# Mutating a nanobody against a bacterial DUF4440 domain-containing protein

Target, a bacterial DUF4440 domain-containing protein: MIAHSPEHAVELLDRAFNERDIDTVMSFYEDTAVVVTEPGKAVCGRAQLLEFFERAMKSGASATQLKSRVFEADGIALFLSRWTLEYKESNGEVATRQLVATTVFRKQPGGGWKVLIDNSLGPLVLDA

Starting nanobody, numbered sequentially along the chain: EVQLVESGGGLVQAGGSLRLSCVASGITYDLYFMAWYRQPPGNERDWVATIYDDDTNYADSVKGRFTVSRDNAKNTLYLQMNSLEPEDTATYYCWDFRDGIWGQGTLVTVSS

Predicted structure:
Amino acid sequence: MIAHSPEHAVELLDRAFNERDIDTVMSFYEDTAVVVTEPGKAVCGRAQLLEFFERAMKSGASATQLKSRVFEADGIALFLSRWTLEYKESNGEVATRQLVATTVFRKQPGGGWKVLIDNSLGPLVLDA
Amino acid sequence: EVQLVESGGGLVQAGGSLRLSCVASGITYDLYFMAWYRQPPGNERDWVATIYDDDTNYADSVKGRFTVSRDNAKNTLYLQMNSLEPEDTATYYCWDFRDGIWGQGTLVTVSS
Repeated sequence: MIAHSPEHAVELLDRAFNERDIDTVMSFYEDTAVVVTEPGKAVCGRAQLLEFFERAMKSGASATQLKSRVFEADGIALFLSRWTLEYKESNGEVATRQLVATTVFRKQPGGGWKVLIDNSLGPLVLDA
Repeated sequence: EVQLVESGGGLVQAGGSLRLSCVASGITYDLYFMAWYRQPPGNERDWVATIYDDDTNYADSVKGRFTVSRDNAKNTLYLQMNSLEPEDTATYYCWDFRDGIWGQGTLVTVSS
């Protein structure tokens, strides 16, 4: 699957994640991509990324973008967004969390865009 | 207001065990996504362990020695620390994803 812009990549990613299409989600990440999972912790490598996304999907999490800005230079894009995570707690109630993401995309030789650094927690990482 | 309060720290000899508690007060939700961190003297806060739904994950340095667990009926997160080493000396903090908050910490000192 090919994303024509960083915004398009996020749209396709969110849709695939919300539809629990793990293969499509993974296809948008470079093999060396880094994903921030908690303040001060990140994972890298296909196996760790797969494990992370499988856990998030199992929890029933879904993602919605509210507002975004993209800055691009020399095939690298900085994507900033305010987004909402919904998930179910073990008592069955739906919880929501509004977050700021800072994500770096890299343009691929074939013209598509993939994630290089995924920091969905944004400035929260500074609190660790 | 929502607060996380750690307790159970203290002085222990190498090879010993401690159980830390993190009580969440003012919270009306499950402790779904929680983590333990530690800050050795003069250093940054390091990730130790995470509980996410029913899954747990650990830093390599503590695997097999530390166990994270929770009791939602008591709004409490636990860290069982076994086979303690001097390098485990740190202030231990719990972190809550839902509100993005940290506790004030509990000091663990492991003597040789």

All structures and binding outcomes here were computed, and none was measured.

## R98F

The first mutant replaced R98 in CDR3, which formed a salt bridge with target E89 and packed against E89 and A95. R98F probably impaired binding severely. The mutant could not be placed with confidence, suggesting that the starting design leaned on that charge pair.

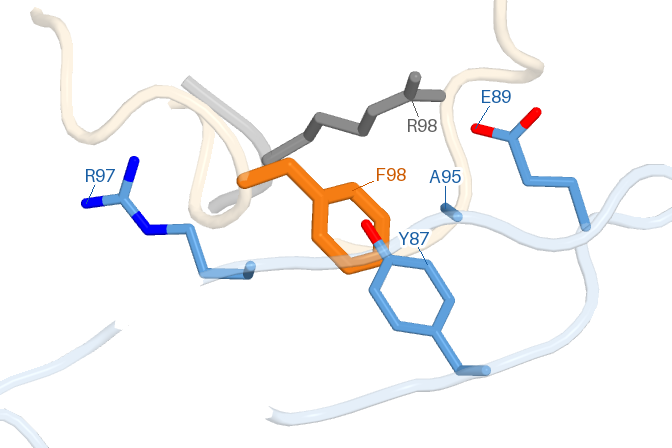
R98F laid onto the reference pose near target Y87, E89, A95 and R97, with the old side chain gray, the new one orange and target residues blue. Throughout, dashed lines are the polar contacts of just the one model drawn; only those that persist from model to model count as bonds in the text.

## R98Y

Tyrosine was tried next in place of the same arginine beside target E89. Incorporating R98Y was predicted to reduce affinity sharply. Again no reliable pose emerged, so a hydroxyl on the ring was apparently no substitute for the charge.

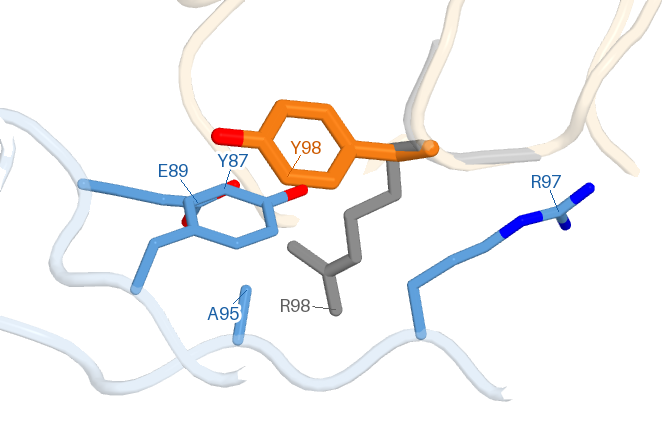
R98Y laid onto the reference pose near target Y87, E89, A95 and R97.

## T50L

T50 in CDR2 packed against target E38 and hydrogen-bonded to it. When T50L was modeled, it appeared to impair binding badly. The pose became uncertain, plausibly because leucine left the carboxylate without a polar partner.

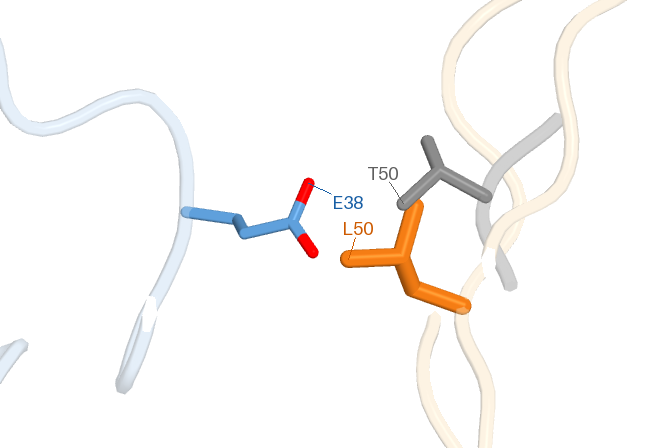
T50L beside target E38.

## Y52L

Y52, also in CDR2, lay against target S59 and made a hydrogen bond to it. With Y52L, predicted affinity rose, and this mutant became the reference. Leucine kept the packing without the hydrogen bond, so a smaller aliphatic side chain may simply have fitted this helical surface better.

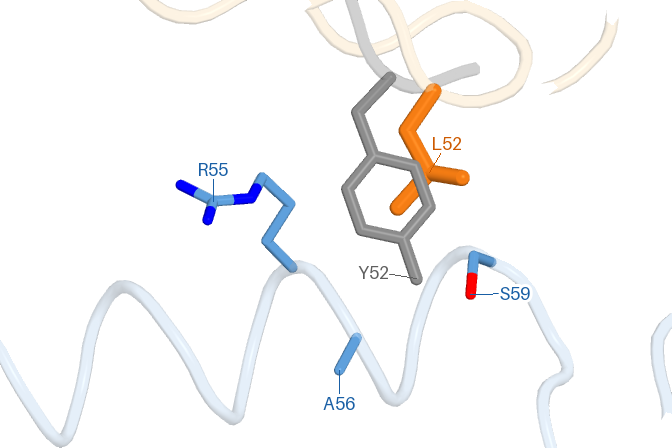
Y52L with target R55, A56 and S59.

## D30E and N57T

D30 in CDR1 hydrogen-bonded to target S90 and the N91 backbone, while N57 in CDR2 only grazed target K41 and R55. Together, D30E and N57T probably made no real difference to binding, and neither was kept. E30 bonded to S90 and gained a backbone hydrogen bond to E89, but approached that residue's negative charge, which may have canceled any benefit. T57 remained peripheral.

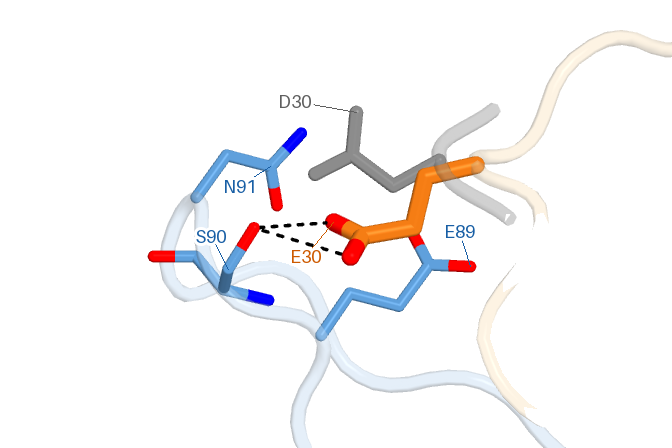
D30E with target E89, S90 and N91.

## R98F on the Y52L background

In the reference, R98 still paired with target E89 and packed on A95. Incorporating R98F here was predicted to reduce affinity greatly. No convincing pose was found, so this background also seemed to need the salt bridge.

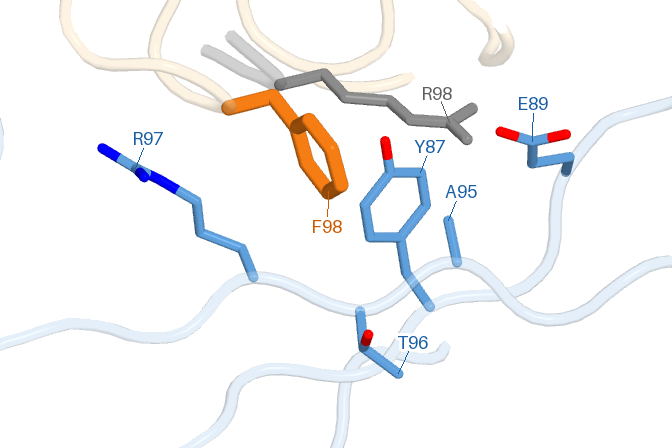
R98F near target Y87, E89, A95, T96 and R97.

## L52P

Proline replaced L52, which rested on target S59. In the model, L52P appeared to impair binding, and the reference stood. The pose shifted, P52 packed on target R55, and binder D30 lost its hydrogen bonds to S90 and N91. Proline's constrained backbone may have reseated CDR2 at the expense of those CDR1 contacts.

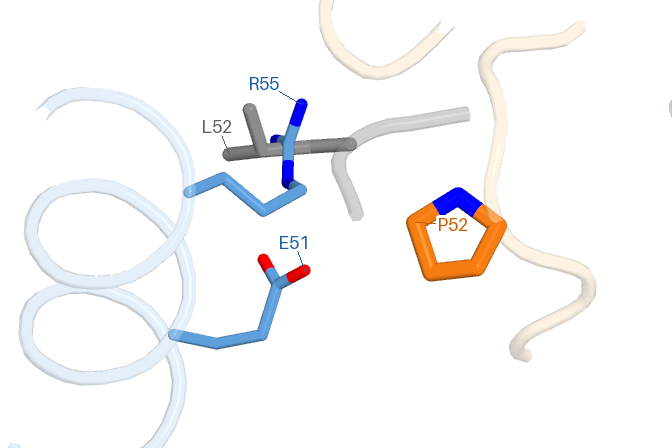
L52P with target E51 and R55, the old binder laid onto the new pose.

## D30E and R98N

This mutant changed both D30, bonded to target S90 and N91, and R98, paired with target E89. With D30E and R98N, computed affinity fell steeply. The complex had no dependable pose. Since D30E had been tolerated alongside N57T, loss of the arginine was the likelier cause, though R98N was never tested alone.

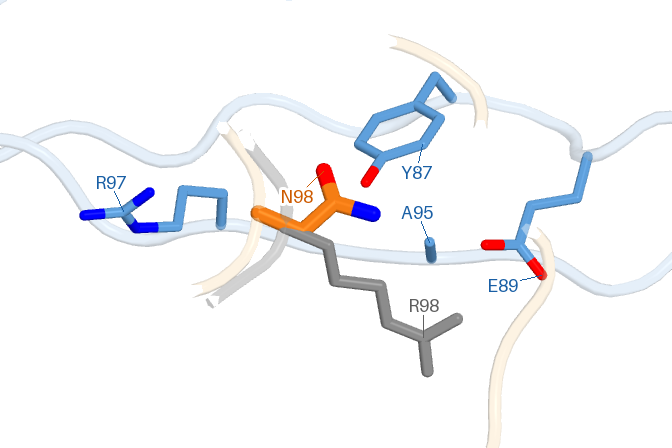
R98N laid onto the reference pose near target Y87, E89, A95 and R97.

## Y32H

Y32 in CDR1 hydrogen-bonded to the backbone of target S59 and packed on Y87 and E89. Y32H probably left binding about the same and was not adopted. Histidine retained only the Y87 contact, implying that the tyrosine's other interactions were dispensable here.

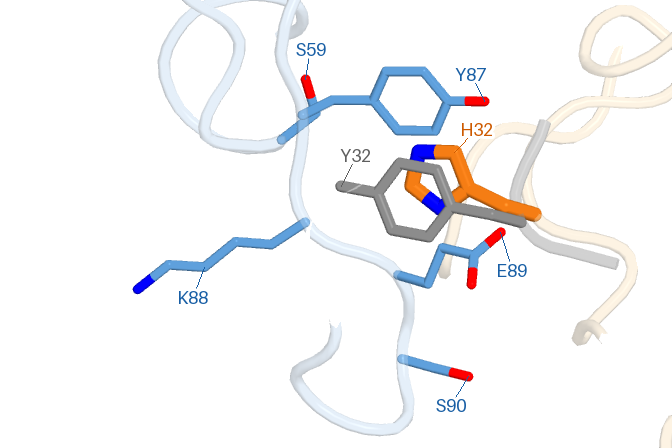
Y32H with target S59, Y87, K88, E89 and S90.

## T50R and D99E

T50 hydrogen-bonded to target E38, and D99 in CDR3 scarcely reached target R97. Incorporating T50R and D99E was predicted to boost affinity, and both were carried forward. R50 formed a salt bridge with E38, hydrogen-bonded to T37 and packed on F52, while the binder's framework W47 also engaged E38. E99 stayed marginal. The arginine looked the likelier contributor, but this mutant could not separate the two.

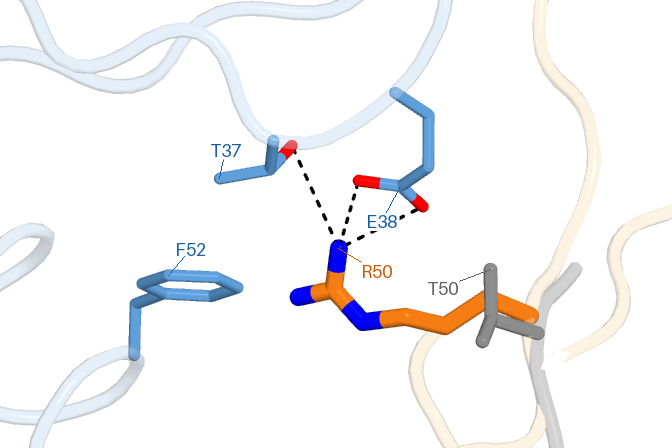
T50R with target T37, E38 and F52.

## D55S

The binder's D55, in CDR2, packed against the target's R55 and formed a salt bridge with it. Modeling D55S indicated enhanced binding, making this the new reference. Serine kept the packing and hydrogen-bonded to target E51, while binder Y32 gained bonds to the R55 and S59 backbone. A neutral hydroxyl may suit a site flanked by both charges better than an acid, which E51 would repel.

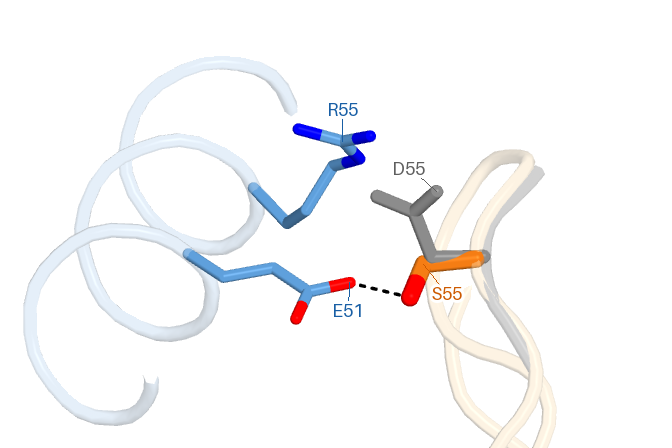
D55S with target E51 and R55, the old binder laid onto the new pose.

## Y32L and S55E

Y32 now bonded to the backbone of target R55 and S59, and S55 to target E51. With Y32L and S55E, predicted affinity dropped far below the reference. No trustworthy pose remained. Leucine could not make the tyrosine's hydrogen bonds and glutamate returned an acid to the neighborhood of E51, so either could have contributed.

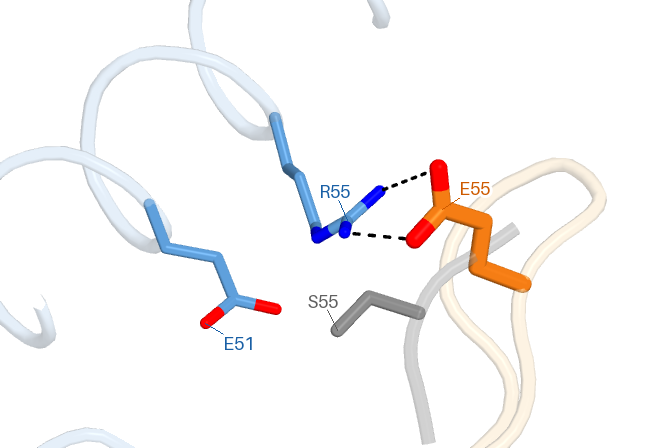
S55E with target E51 and R55.

## L52V and D54E

L52 packed on target F52 and R55, and its CDR2 neighbor D54 formed a salt bridge with R55. L52V with D54E probably impaired binding heavily. Valine touched only R55, E54 found no stable partner, and binder Y32 lost its bonds to the helix backbone. Both side chains seemed to be the wrong length, although their effects could not be separated.

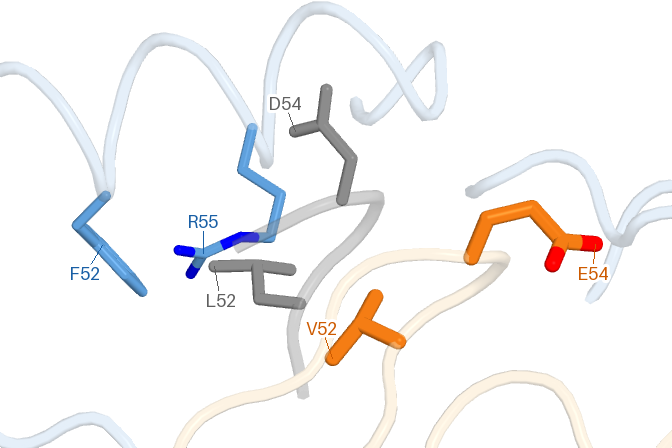
L52V and D54E with target F52 and R55.

## Y29H

Y29 in CDR1 had no consistent contact with the target. Incorporating Y29H was predicted to reduce affinity drastically, and the pose became unreliable. The contacts did not explain this, though the tyrosine may have supported the shape of the loop.

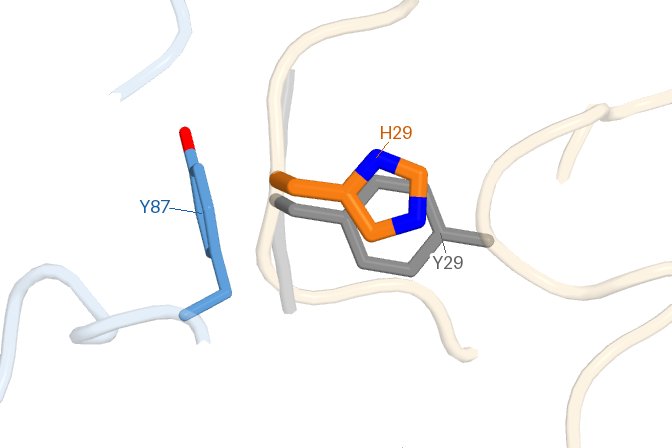
Y29H laid onto the reference pose near target Y87.

## R98F with R50, L52, S55 and E99

In this reference, R98 packed on target Y87 and retained its salt bridge to E89. Modeled here, R98F appeared to enhance binding, and it was kept. F98 packed on Y87, while binder T28 took up contacts with E89 and S90. The same mutation had been very costly twice before. Possibly the intervening changes had anchored the binder well enough for aromatic packing to replace the charge pair.

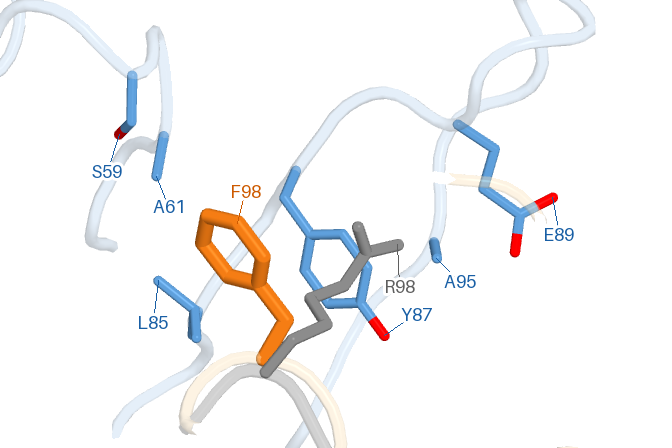
R98F with target S59, A61, L85, Y87, E89 and A95.

## Y32V and G100L

Y32 packed on target R55 and S59 and bonded to their backbone, while G100 in CDR3 hardly touched target R97. With Y32V and G100L, computed affinity held roughly steady, so the reference was unchanged. V32 kept only the S59 packing, L100 reached target L99 and L124, and binder E99 paired with target R97. These gains may have offset the lost hydrogen bonds.

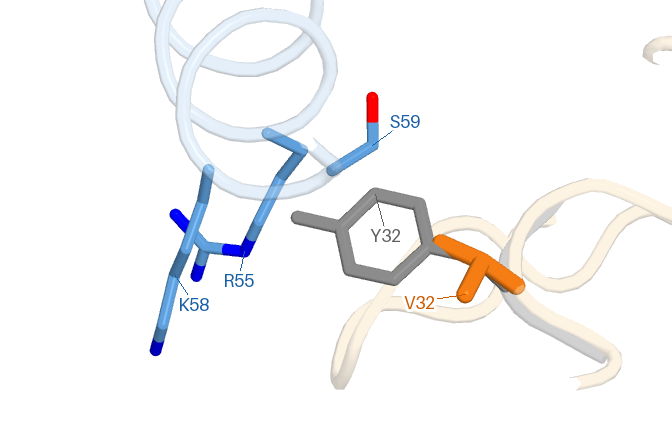
Y32V with target R55, K58 and S59.

## R50T

This mutant restored the original threonine in place of R50, which paired with target E38 and hydrogen-bonded to T37. R50T probably impaired binding greatly. Threonine still bonded to E38, but the salt bridge and T37 contact disappeared, as did binder T28 contacts with E89 and S90. With E99 still present, this showed that the arginine itself mattered in this background, likely through its charge and reach.

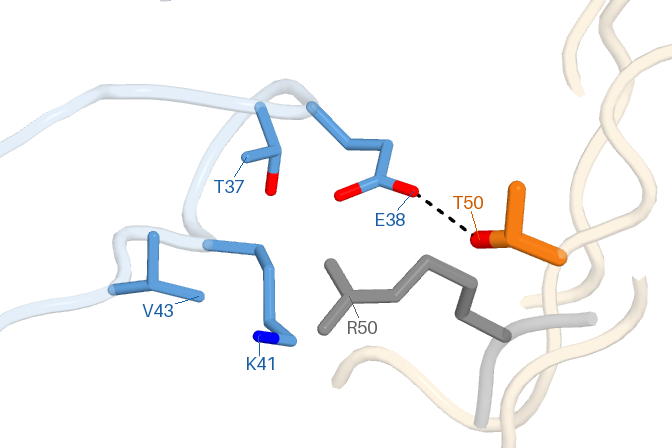
R50T with target T37, E38, K41 and V43.

## L52I

Isoleucine replaced L52, which lay against target F52 and R55. Incorporating L52I was predicted to reduce affinity by a wide margin, and the reference stood. I52 kept only the F52 contact, and binder T28 and Y32 lost hydrogen bonds. Because the two side chains are isomers, shape was the probable cause: branching near the backbone seemed to fit poorly, consistent with the valine mutant.

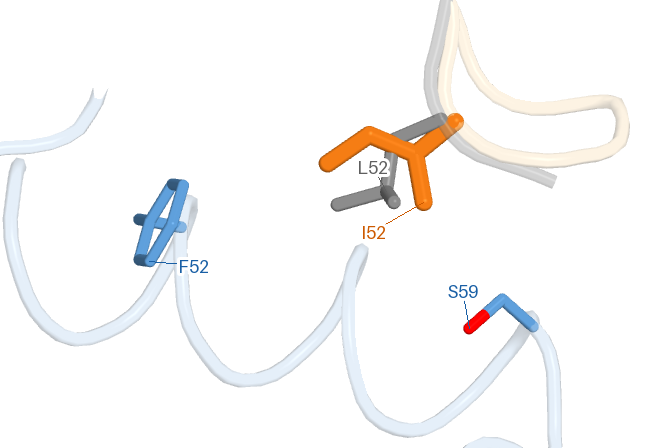
L52I with target F52 and S59, the old binder laid onto the new pose.

## The resulting design

The best design carried T50R, Y52L, D55S, R98F and D99E. It was predicted to bind far better than the start, with a confidently modeled interface.

Final sequence: EVQLVESGGGLVQAGGSLRLSCVASGITYDLYFMAWYRQPPGNERDWVARILDDSTNYADSVKGRFTVSRDNAKNTLYLQMNSLEPEDTATYYCWDFFEGIWGQGTLVTVSS

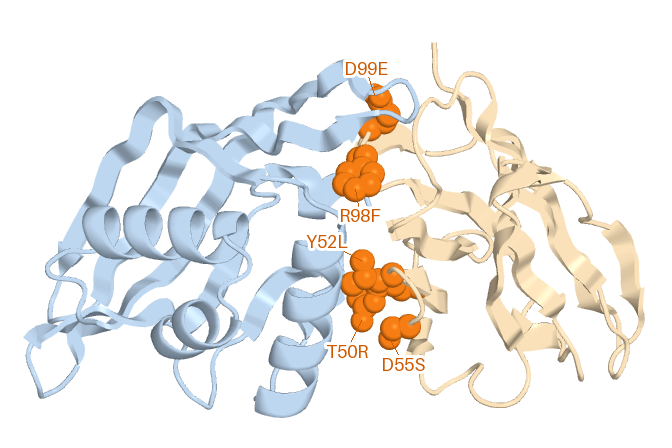
The final complex, with the target pale blue, the binder pale orange and side chains that differ from the start as orange spheres.

## What the target wants

The predictions favored a long, positive side chain at binder position 50, reaching target T37 and E38; threonine and leucine both fared worse. Against the target helix, they favored leucine at binder 52, packing on F52 and R55, and a small neutral hydroxyl at binder 55, facing E51. Binder D53 and D54 complemented target K58 and R55. Proline or β-branching at 52 and acids at 55 were best avoided, though some of that evidence came from double mutants.

Binder position 98 depended on context. The predictions favored arginine against target E89 until the CDR2 changes and D99E were in place, and then phenylalanine against Y87. Binder Y29, which finally packed on Y87, was worth keeping, while positions 30 and 32 accepted some substitutions without gain.

The remaining contacts were largely aromatic and were never varied: binder F33, Y37, W47, W95 and W102 covered target E38, P39 and nearby surface, and binder F97 packed on target L85.